Scientist: This site on Flavobacterium arsenate reductase mixes greasy side chains with glutamines, serines and other polar groups. How can a minibinder cover the former without stranding the latter away from water?

The target is: MEFLYLSTCSTCKRIMQLLPKHKDLNFRDVKVNPLSLEEVRQLAALSGSFTALINKRSQQFKISGISSKDLTEAQSEQLLVTHYSYLARPILVIDSHIYIGNSSSTVAAMVNKLT

The starting binder is: GEEEARAEEGLEALKGESEEDLLDDFVLFLRLLMLRRGRSVNPEIFRRLRREGARAFERYKRAHGGASFLDFFREMARILRAQ

Modelled complex:
């Protein structure tokens, strides 16, 4: 099981402190250890789409005027494999379950799943 | 208008980033514009755009008496969004 995060993200680090300790839980900083194409495809299989993995709050969408809703699956895949900043974070992967983002309901689900 | 206000909001959110991080953010902005125009973008293209962006910023800085990267990014966003 793996927790994907970004060490410069204070929200990610706060959430990491809330998680129950688990000996099999690995923490991965996606800036330092970026996802491969195969890993991105594996996450998309769990989430149901590449677009579900996109960080929709990225400032580049505001600056460009491009809506994330306009991205195709192929375009989302390309963004995700080339730079960590397009990946939503944090992401918890346990077996066949995936939890994406930092909403309170998502964080509660992460904590519950690890308990 | 509202689009320009949102773009400025996005640029202001980048305030305080290092020059290296701003260059990365600029290249990510360029990739979104390329994707909108139906062009695929791979990691090799990202590295090329990063080098070209750095050179373009150096030219801009010489022309504008030491302007910041954020000034450069703001001007390029204004120009390139209009295209």
């Amino acid at each position: 099981m793996e927790f994907l995060y970004l060490s410069t993200c204070s929200t990610c680090k706060r959430i990491m402190q809330l998680l129950p300790k688990h000996k099999d839980l690995n923490f991965r900083d996606v800036k330092v250890n970026p996802l491969s194409l195969e890993e991105v495809r594996q996450l998309a299989a769990l989430s149901g789409s590449f677009t579900a993995l996109i960080n929709k709050r990225s400032q580049q969408f505001k600056i460009s005027g491009i809506s994330s809703k306009d991205l195709t699956e192929a375009q989302s895949e390309q963004l995700l494999v080339t730079h960590y900043s397009y990946l939503a974070r944090p992401i918890l992967v346990i077996d066949s379950h995936i939890y994406i983002g930092n909403s309170s309901s998502t964080v509660a689900a992460m904590v519950n799943k690890l308990t | 208008g509202e689009e320009e206000a949102r773009a400025e909001e996005g640029l202001e959110a980048l305030k305080g980033e290092s020059e290296e991080d701003l260059l990365d953010d600029f290249v990510l902005f360029l990739r979104l514009l390329m994707l909108r125009r139906g062009r695929s973008v791979n990691p090799e293209i990202f590295r090329r755009l990063r080098r070209e962006g750095a050179r373009a910023f150096e030219r801009y800085k010489r022309a504008h008496g030491g302007a910041s990267f954020l000034d450069f990014f703001r001007e390029m966003a204004r120009i390139l969004r209009a295209q």

Colleague: We can compare each variant with the template, the best design so far. All structures are computed, and every effect comes from a model's assessment of the interface, not from measurement.

Scientist: Is the binder variant L28M/R31H/L33V affinity-enhancing, affinity-reducing or neutral?

Colleague: Predicted to be enhancing, so it becomes the template. All three changes lie in helix 2. H31 trades arginine's hydrogen bond to target T82 for bonds to Q78 and Y86. Flexible M28 stays against target Q60 and Y86 while exchanging H83 for S85, and V33 remains peripheral. No single change can take the credit.

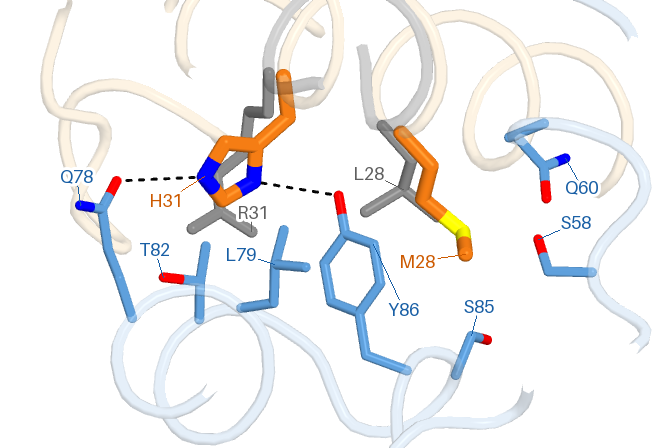
L28M and R31H near target Q60, Q78, T82 and Y86, with old side chains gray, new ones orange and target residues blue. Only one of the repeated predictions is pictured each time, with dashes for its possible hydrogen bonds; the text counts only contacts that most of the models share.

Scientist: Does E3H/N42Y leave binding intact?

Colleague: Yes, essentially untouched in the prediction, and the template stays. Binder E3 in helix 1 and N42 in a loop only graze the target, and neither replacement makes a substantial contact.

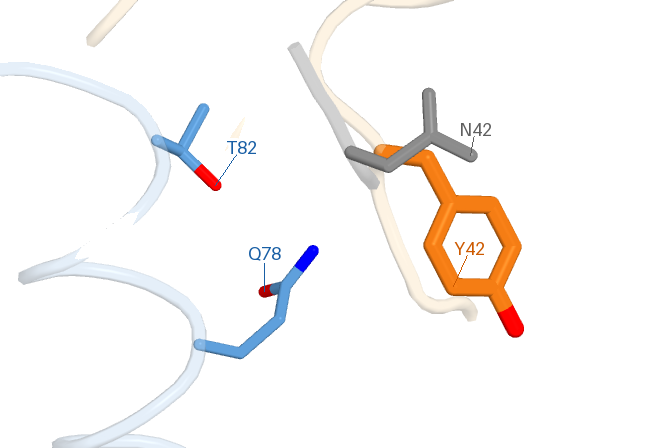
N42Y beside target Q78 and T82.

Scientist: Would E9L/F29A/F73M be a gain or a loss?

Colleague: A large predicted loss. L9 cannot keep the salt bridge to target K62, and both phenylalanine rings leave target I63. Small A29 still reaches it, but M73 in helix 4 has no stable contact, probably leaving that hydrophobic side chain poorly covered.

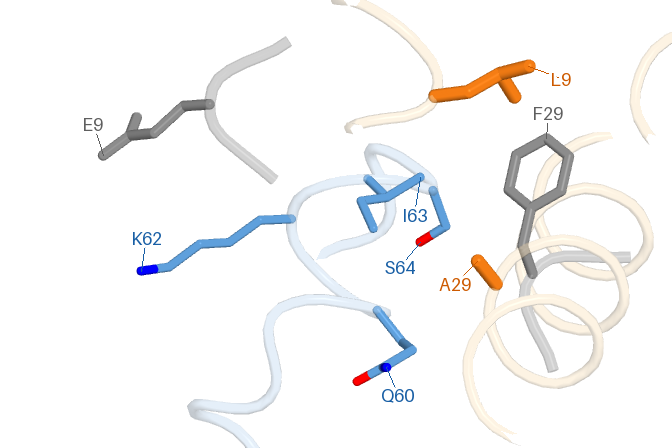
F29A and E9L near target K62, I63 and S64.

Scientist: How would you classify A13H/F73Y?

Colleague: As strongly reducing predicted affinity. H13 meets target Q59 as alanine did, but Y73 scarcely reaches target I63, and binder A7 and L14 lose their contacts. The added hydroxyl may suit this greasy cluster poorly, though the larger histidine could also displace helix 1.

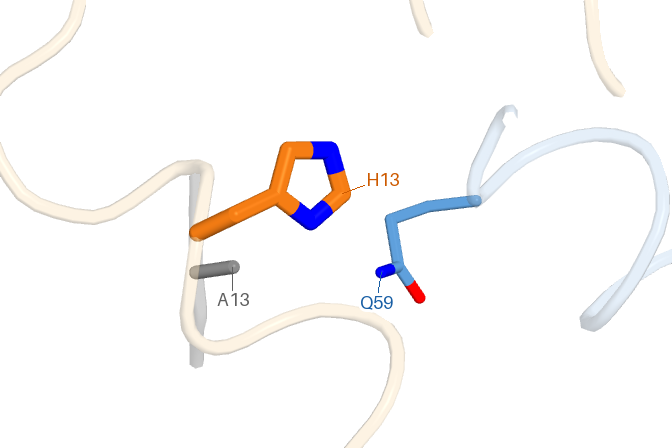
A13H beside target Q59, with the old binder laid onto the new pose.

Scientist: Does binding hold up with D25Y/L32M/R36Y?

Colleague: No, modelled binding is impaired. M32 and Y36 keep most of their predecessors' contacts, while Y25 bonds to target Q60 through its backbone instead of a carboxylate. Losing that good partner for a glutamine amide may contribute.

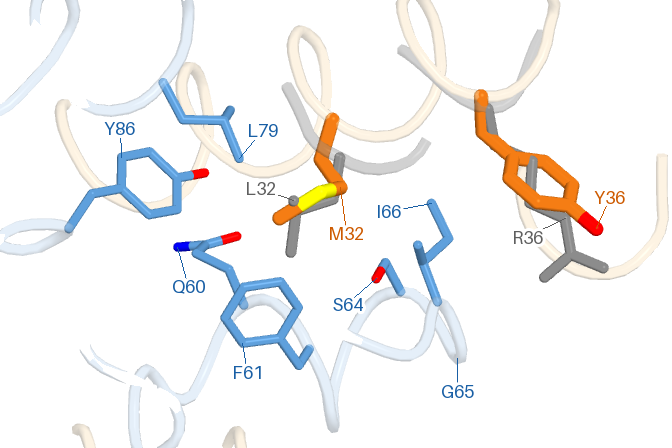
L32M and R36Y among target F61, I66, L79 and Y86.

Scientist: Is L14V/F46L/F73N a gain or a loss?

Colleague: A large computed loss. In the template, these residues rest against target Q59, T82 with H83, and I63, respectively. Shrinking all three plausibly removes support across the interface, but the variant cannot be placed reliably, so its contacts are unknown.

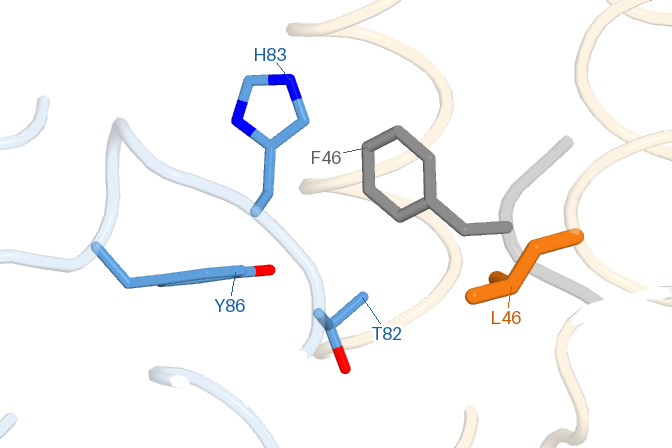
F46L near target T82, H83 and Y86.

Scientist: Does R6Q/F29S/R36N enhance affinity, reduce it or neither?

Colleague: It sharply reduces predicted affinity. Q6 withdraws from target K62, and small, polar S29 only brushes target I63 and S64, which the ring covered. N36 still meets target I66, so lost packing at the other two positions seems the likelier cause.

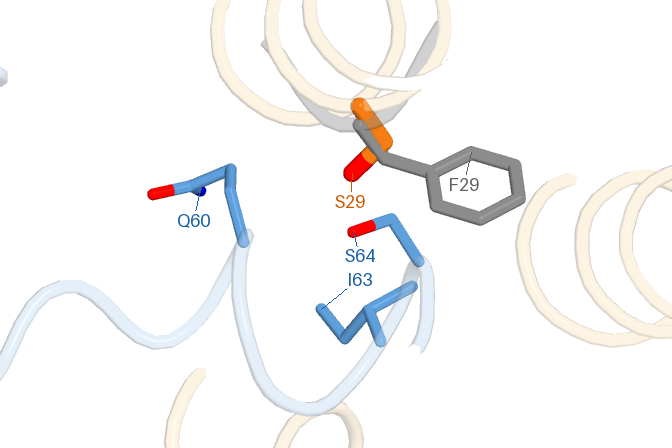
F29S facing target Q60, I63 and S64.

Scientist: Does L14F/L32M/L35P leave binding intact?

Colleague: No, it is expected to impair binding severely, and no trustworthy pose emerges. Binder L35 lies against target Q75 and L79 in the template, with a backbone hydrogen bond to Q75. Proline could distort helix 2 there, although its effect is not isolated.

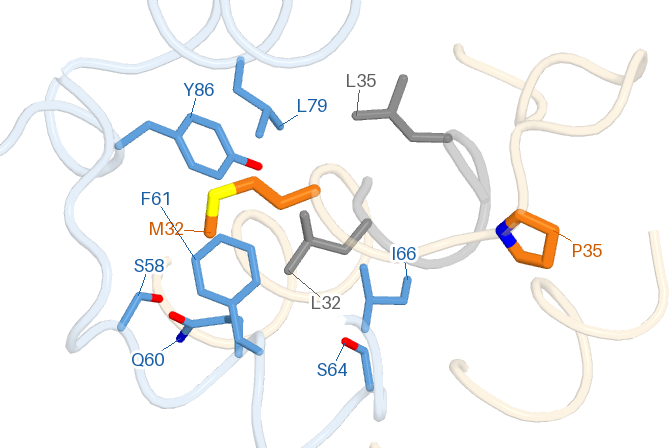
L32M and L35P near target F61, L79 and Y86, with the variant laid onto the earlier design's pose.

Scientist: Gain or loss for F29Q/P43L?

Colleague: A predicted loss. Q29 adds hydrogen bonds to target Q60 and the backbone of S64, and L43 in helix 3 settles against target T82. However, binder H31 loses its bond to target Q78. The new bonds may not repay the cost of removing a ring and taking an amide out of water.

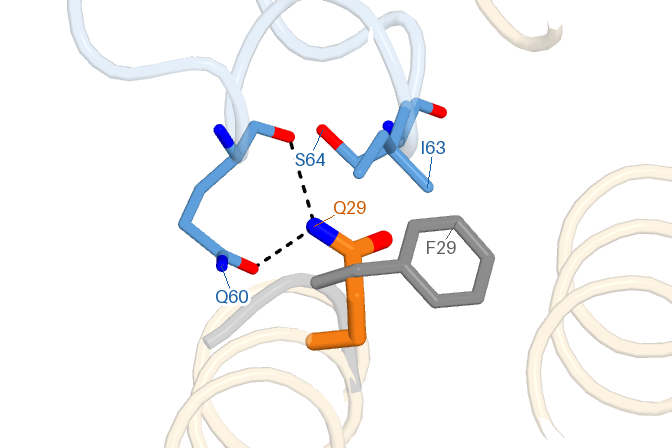
F29Q beside target Q60, I63 and S64.

Scientist: Where does D25T/R36M/F73L fall?

Colleague: It is strongly affinity-reducing in the model. T25 gives up the hydrogen bond to target Q60, and L73 hardly reaches target I63, while M36 maintains contact with target I66. Hydrophobicity alone may be insufficient at binder position 73.

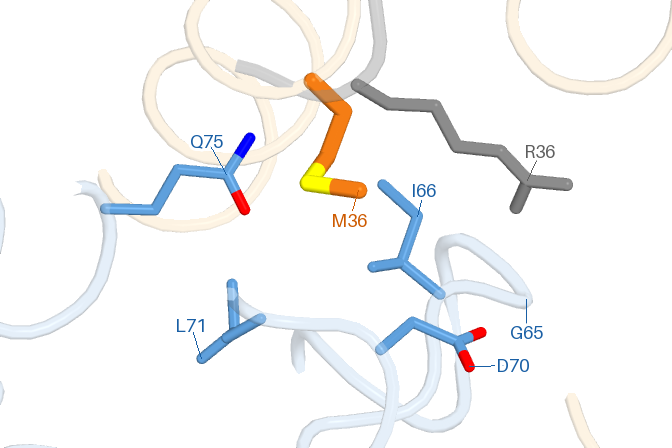
R36M near target I66, L71 and Q75.

Scientist: Is binding preserved with L11R/F29T?

Colleague: No, it is predicted to weaken. Charged R11 abandons leucine's contact with target I63, though T29 still touches that residue. The pose shifts and binder A7, A13 and L14 lose contacts, suggesting that helix 1 is less well seated.

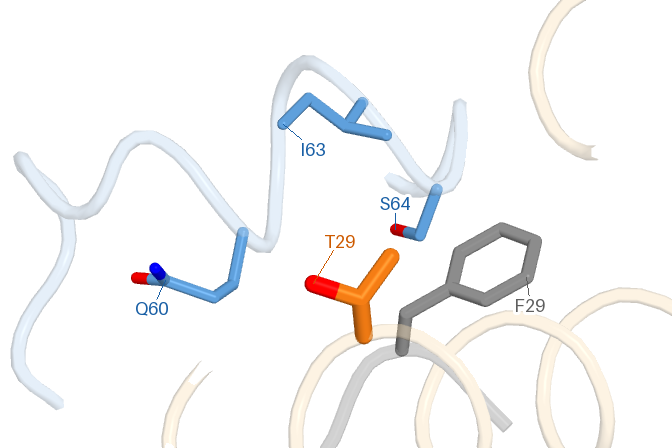
F29T near target Q60, I63 and S64.

Scientist: Would V33L/M76R be a gain or a loss?

Colleague: A predicted gain, and this becomes the template. The restored leucine reaches target S64, whereas valine only skimmed I66, and binder P43 closes against target T82. Position 76 in helix 4 has no lasting target contact before or after, so contacts cannot explain any contribution from it.

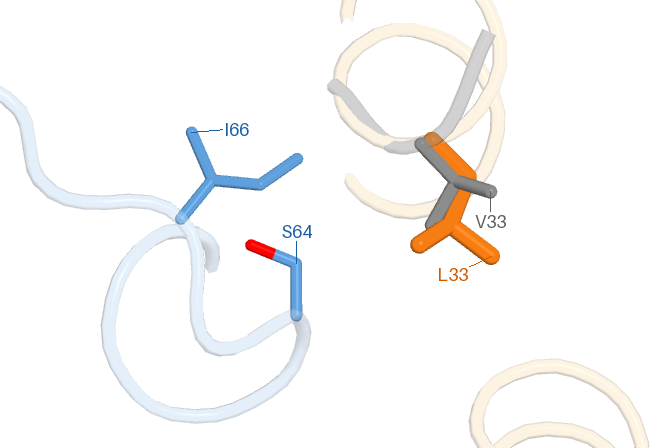
V33L beside target S64 and I66.

Scientist: How would you classify G10A/D25E?

Colleague: Affinity-reducing, by prediction. A10's methyl fits against target Q59, K62 and I63, which glycine hardly touched. E25 keeps a side-chain hydrogen bond to target Q60 but loses the backbone one, so the longer acid may fit less well.

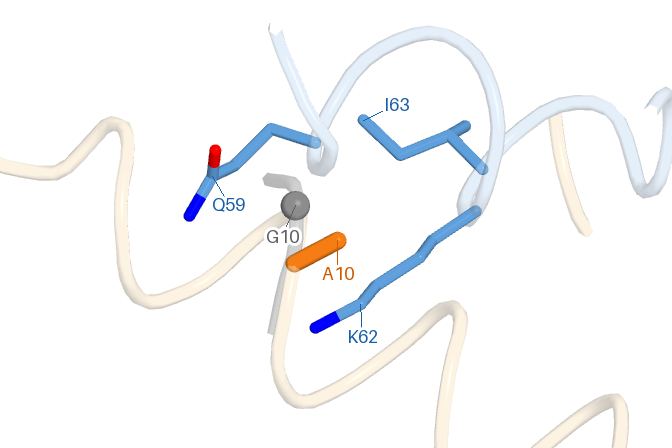
G10A among target Q59, K62 and I63.

Scientist: Does G10A/H31S/A56M leave binding intact?

Colleague: Yes, and predicted binding improves, so all three are carried forward. A10 makes the same new contacts, and M56 in helix 3 stays off the interface. S31 surrenders histidine's bonds to target Q78 and Y86, while binder M28, L32 and L35 gain contacts with target H83, Y86 and Q75, respectively. Those histidine bonds thus look dispensable, and D25E becomes the likelier culprit in the previous variant.

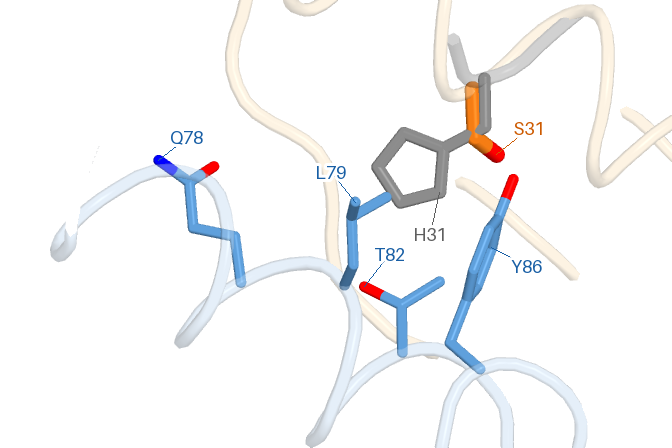
H31S near target Q78, L79, T82 and Y86.

Scientist: Is A13E/M28Q a gain or a loss?

Colleague: A computed loss. E13 makes closer contact with target Q59, and Q28 hydrogen-bonds to target S85 but stops covering H83. Methionine's nonpolar surface may suit this patch better than an amide, though the new charge could also matter.

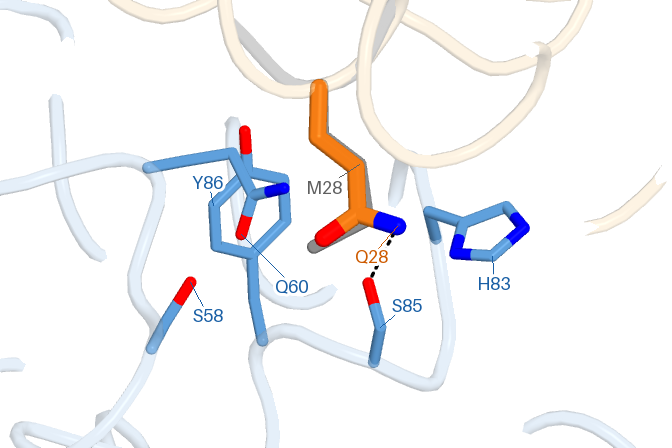
M28Q among target Q60, H83, S85 and Y86.

Scientist: Is L14W/F29I enhancing, reducing or neutral?

Colleague: It greatly reduces expected affinity. W14 spreads from target Q59 onto Q60 and I63, and I29 retains contact with target I63 and S64. Binder D25 loses its backbone bond to target Q60, but the contacts hardly explain so large a drop. Poorer shape matching is one possibility.

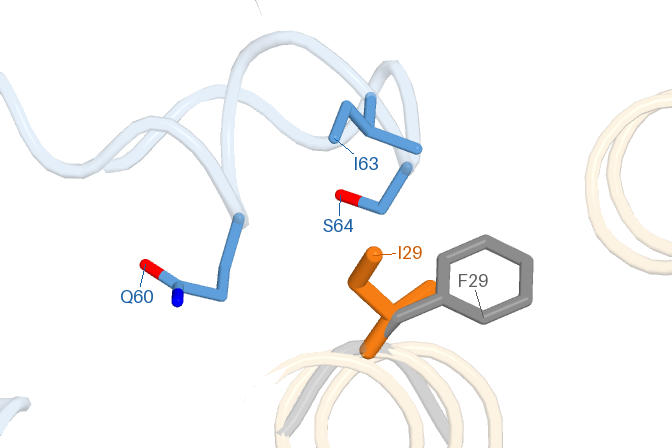
F29I against target Q60, I63 and S64.

Scientist: Which design is best overall?

Colleague: The one carrying G10A/L28M/R31S/A56M/M76R relative to the start. It is predicted to bind far better, with a confidently modelled interface.

Its sequence is: GEEEARAEEALEALKGESEEDLLDDFVMFLSLLMLRRGRSVNPEIFRRLRREGARMFERYKRAHGGASFLDFFRERARILRAQ

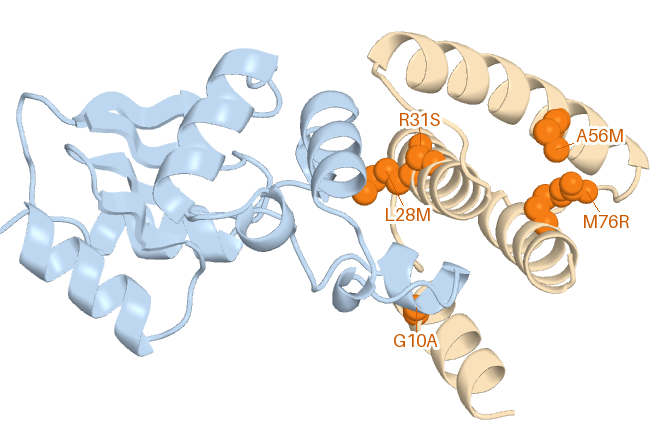
The final complex, with the target pale blue, the binder pale orange and side chains that differ from the start as orange spheres.

Scientist: So what does this target want from a binder?

Colleague: The predictions favor a nonpolar cradle around target I63, built from binder A7, A10, L11, F29 and F73, with L14 beside target Q59. Along helix 2, they favor short, acidic D25 for target Q60, flexible M28 across target H83 and Y86, and leucines at 32 and 35 over the target's F61 and L79 patch. Binder position 31 can be small, while P43 and F46 cover target T82.

They disfavor replacing binder F29 or F73, changing D25, making position 28 polar or putting proline in helix 2, although each lesson is inferred from combined changes. Extra hydrogen bonds appear to be a poor trade for well-fitted nonpolar packing here.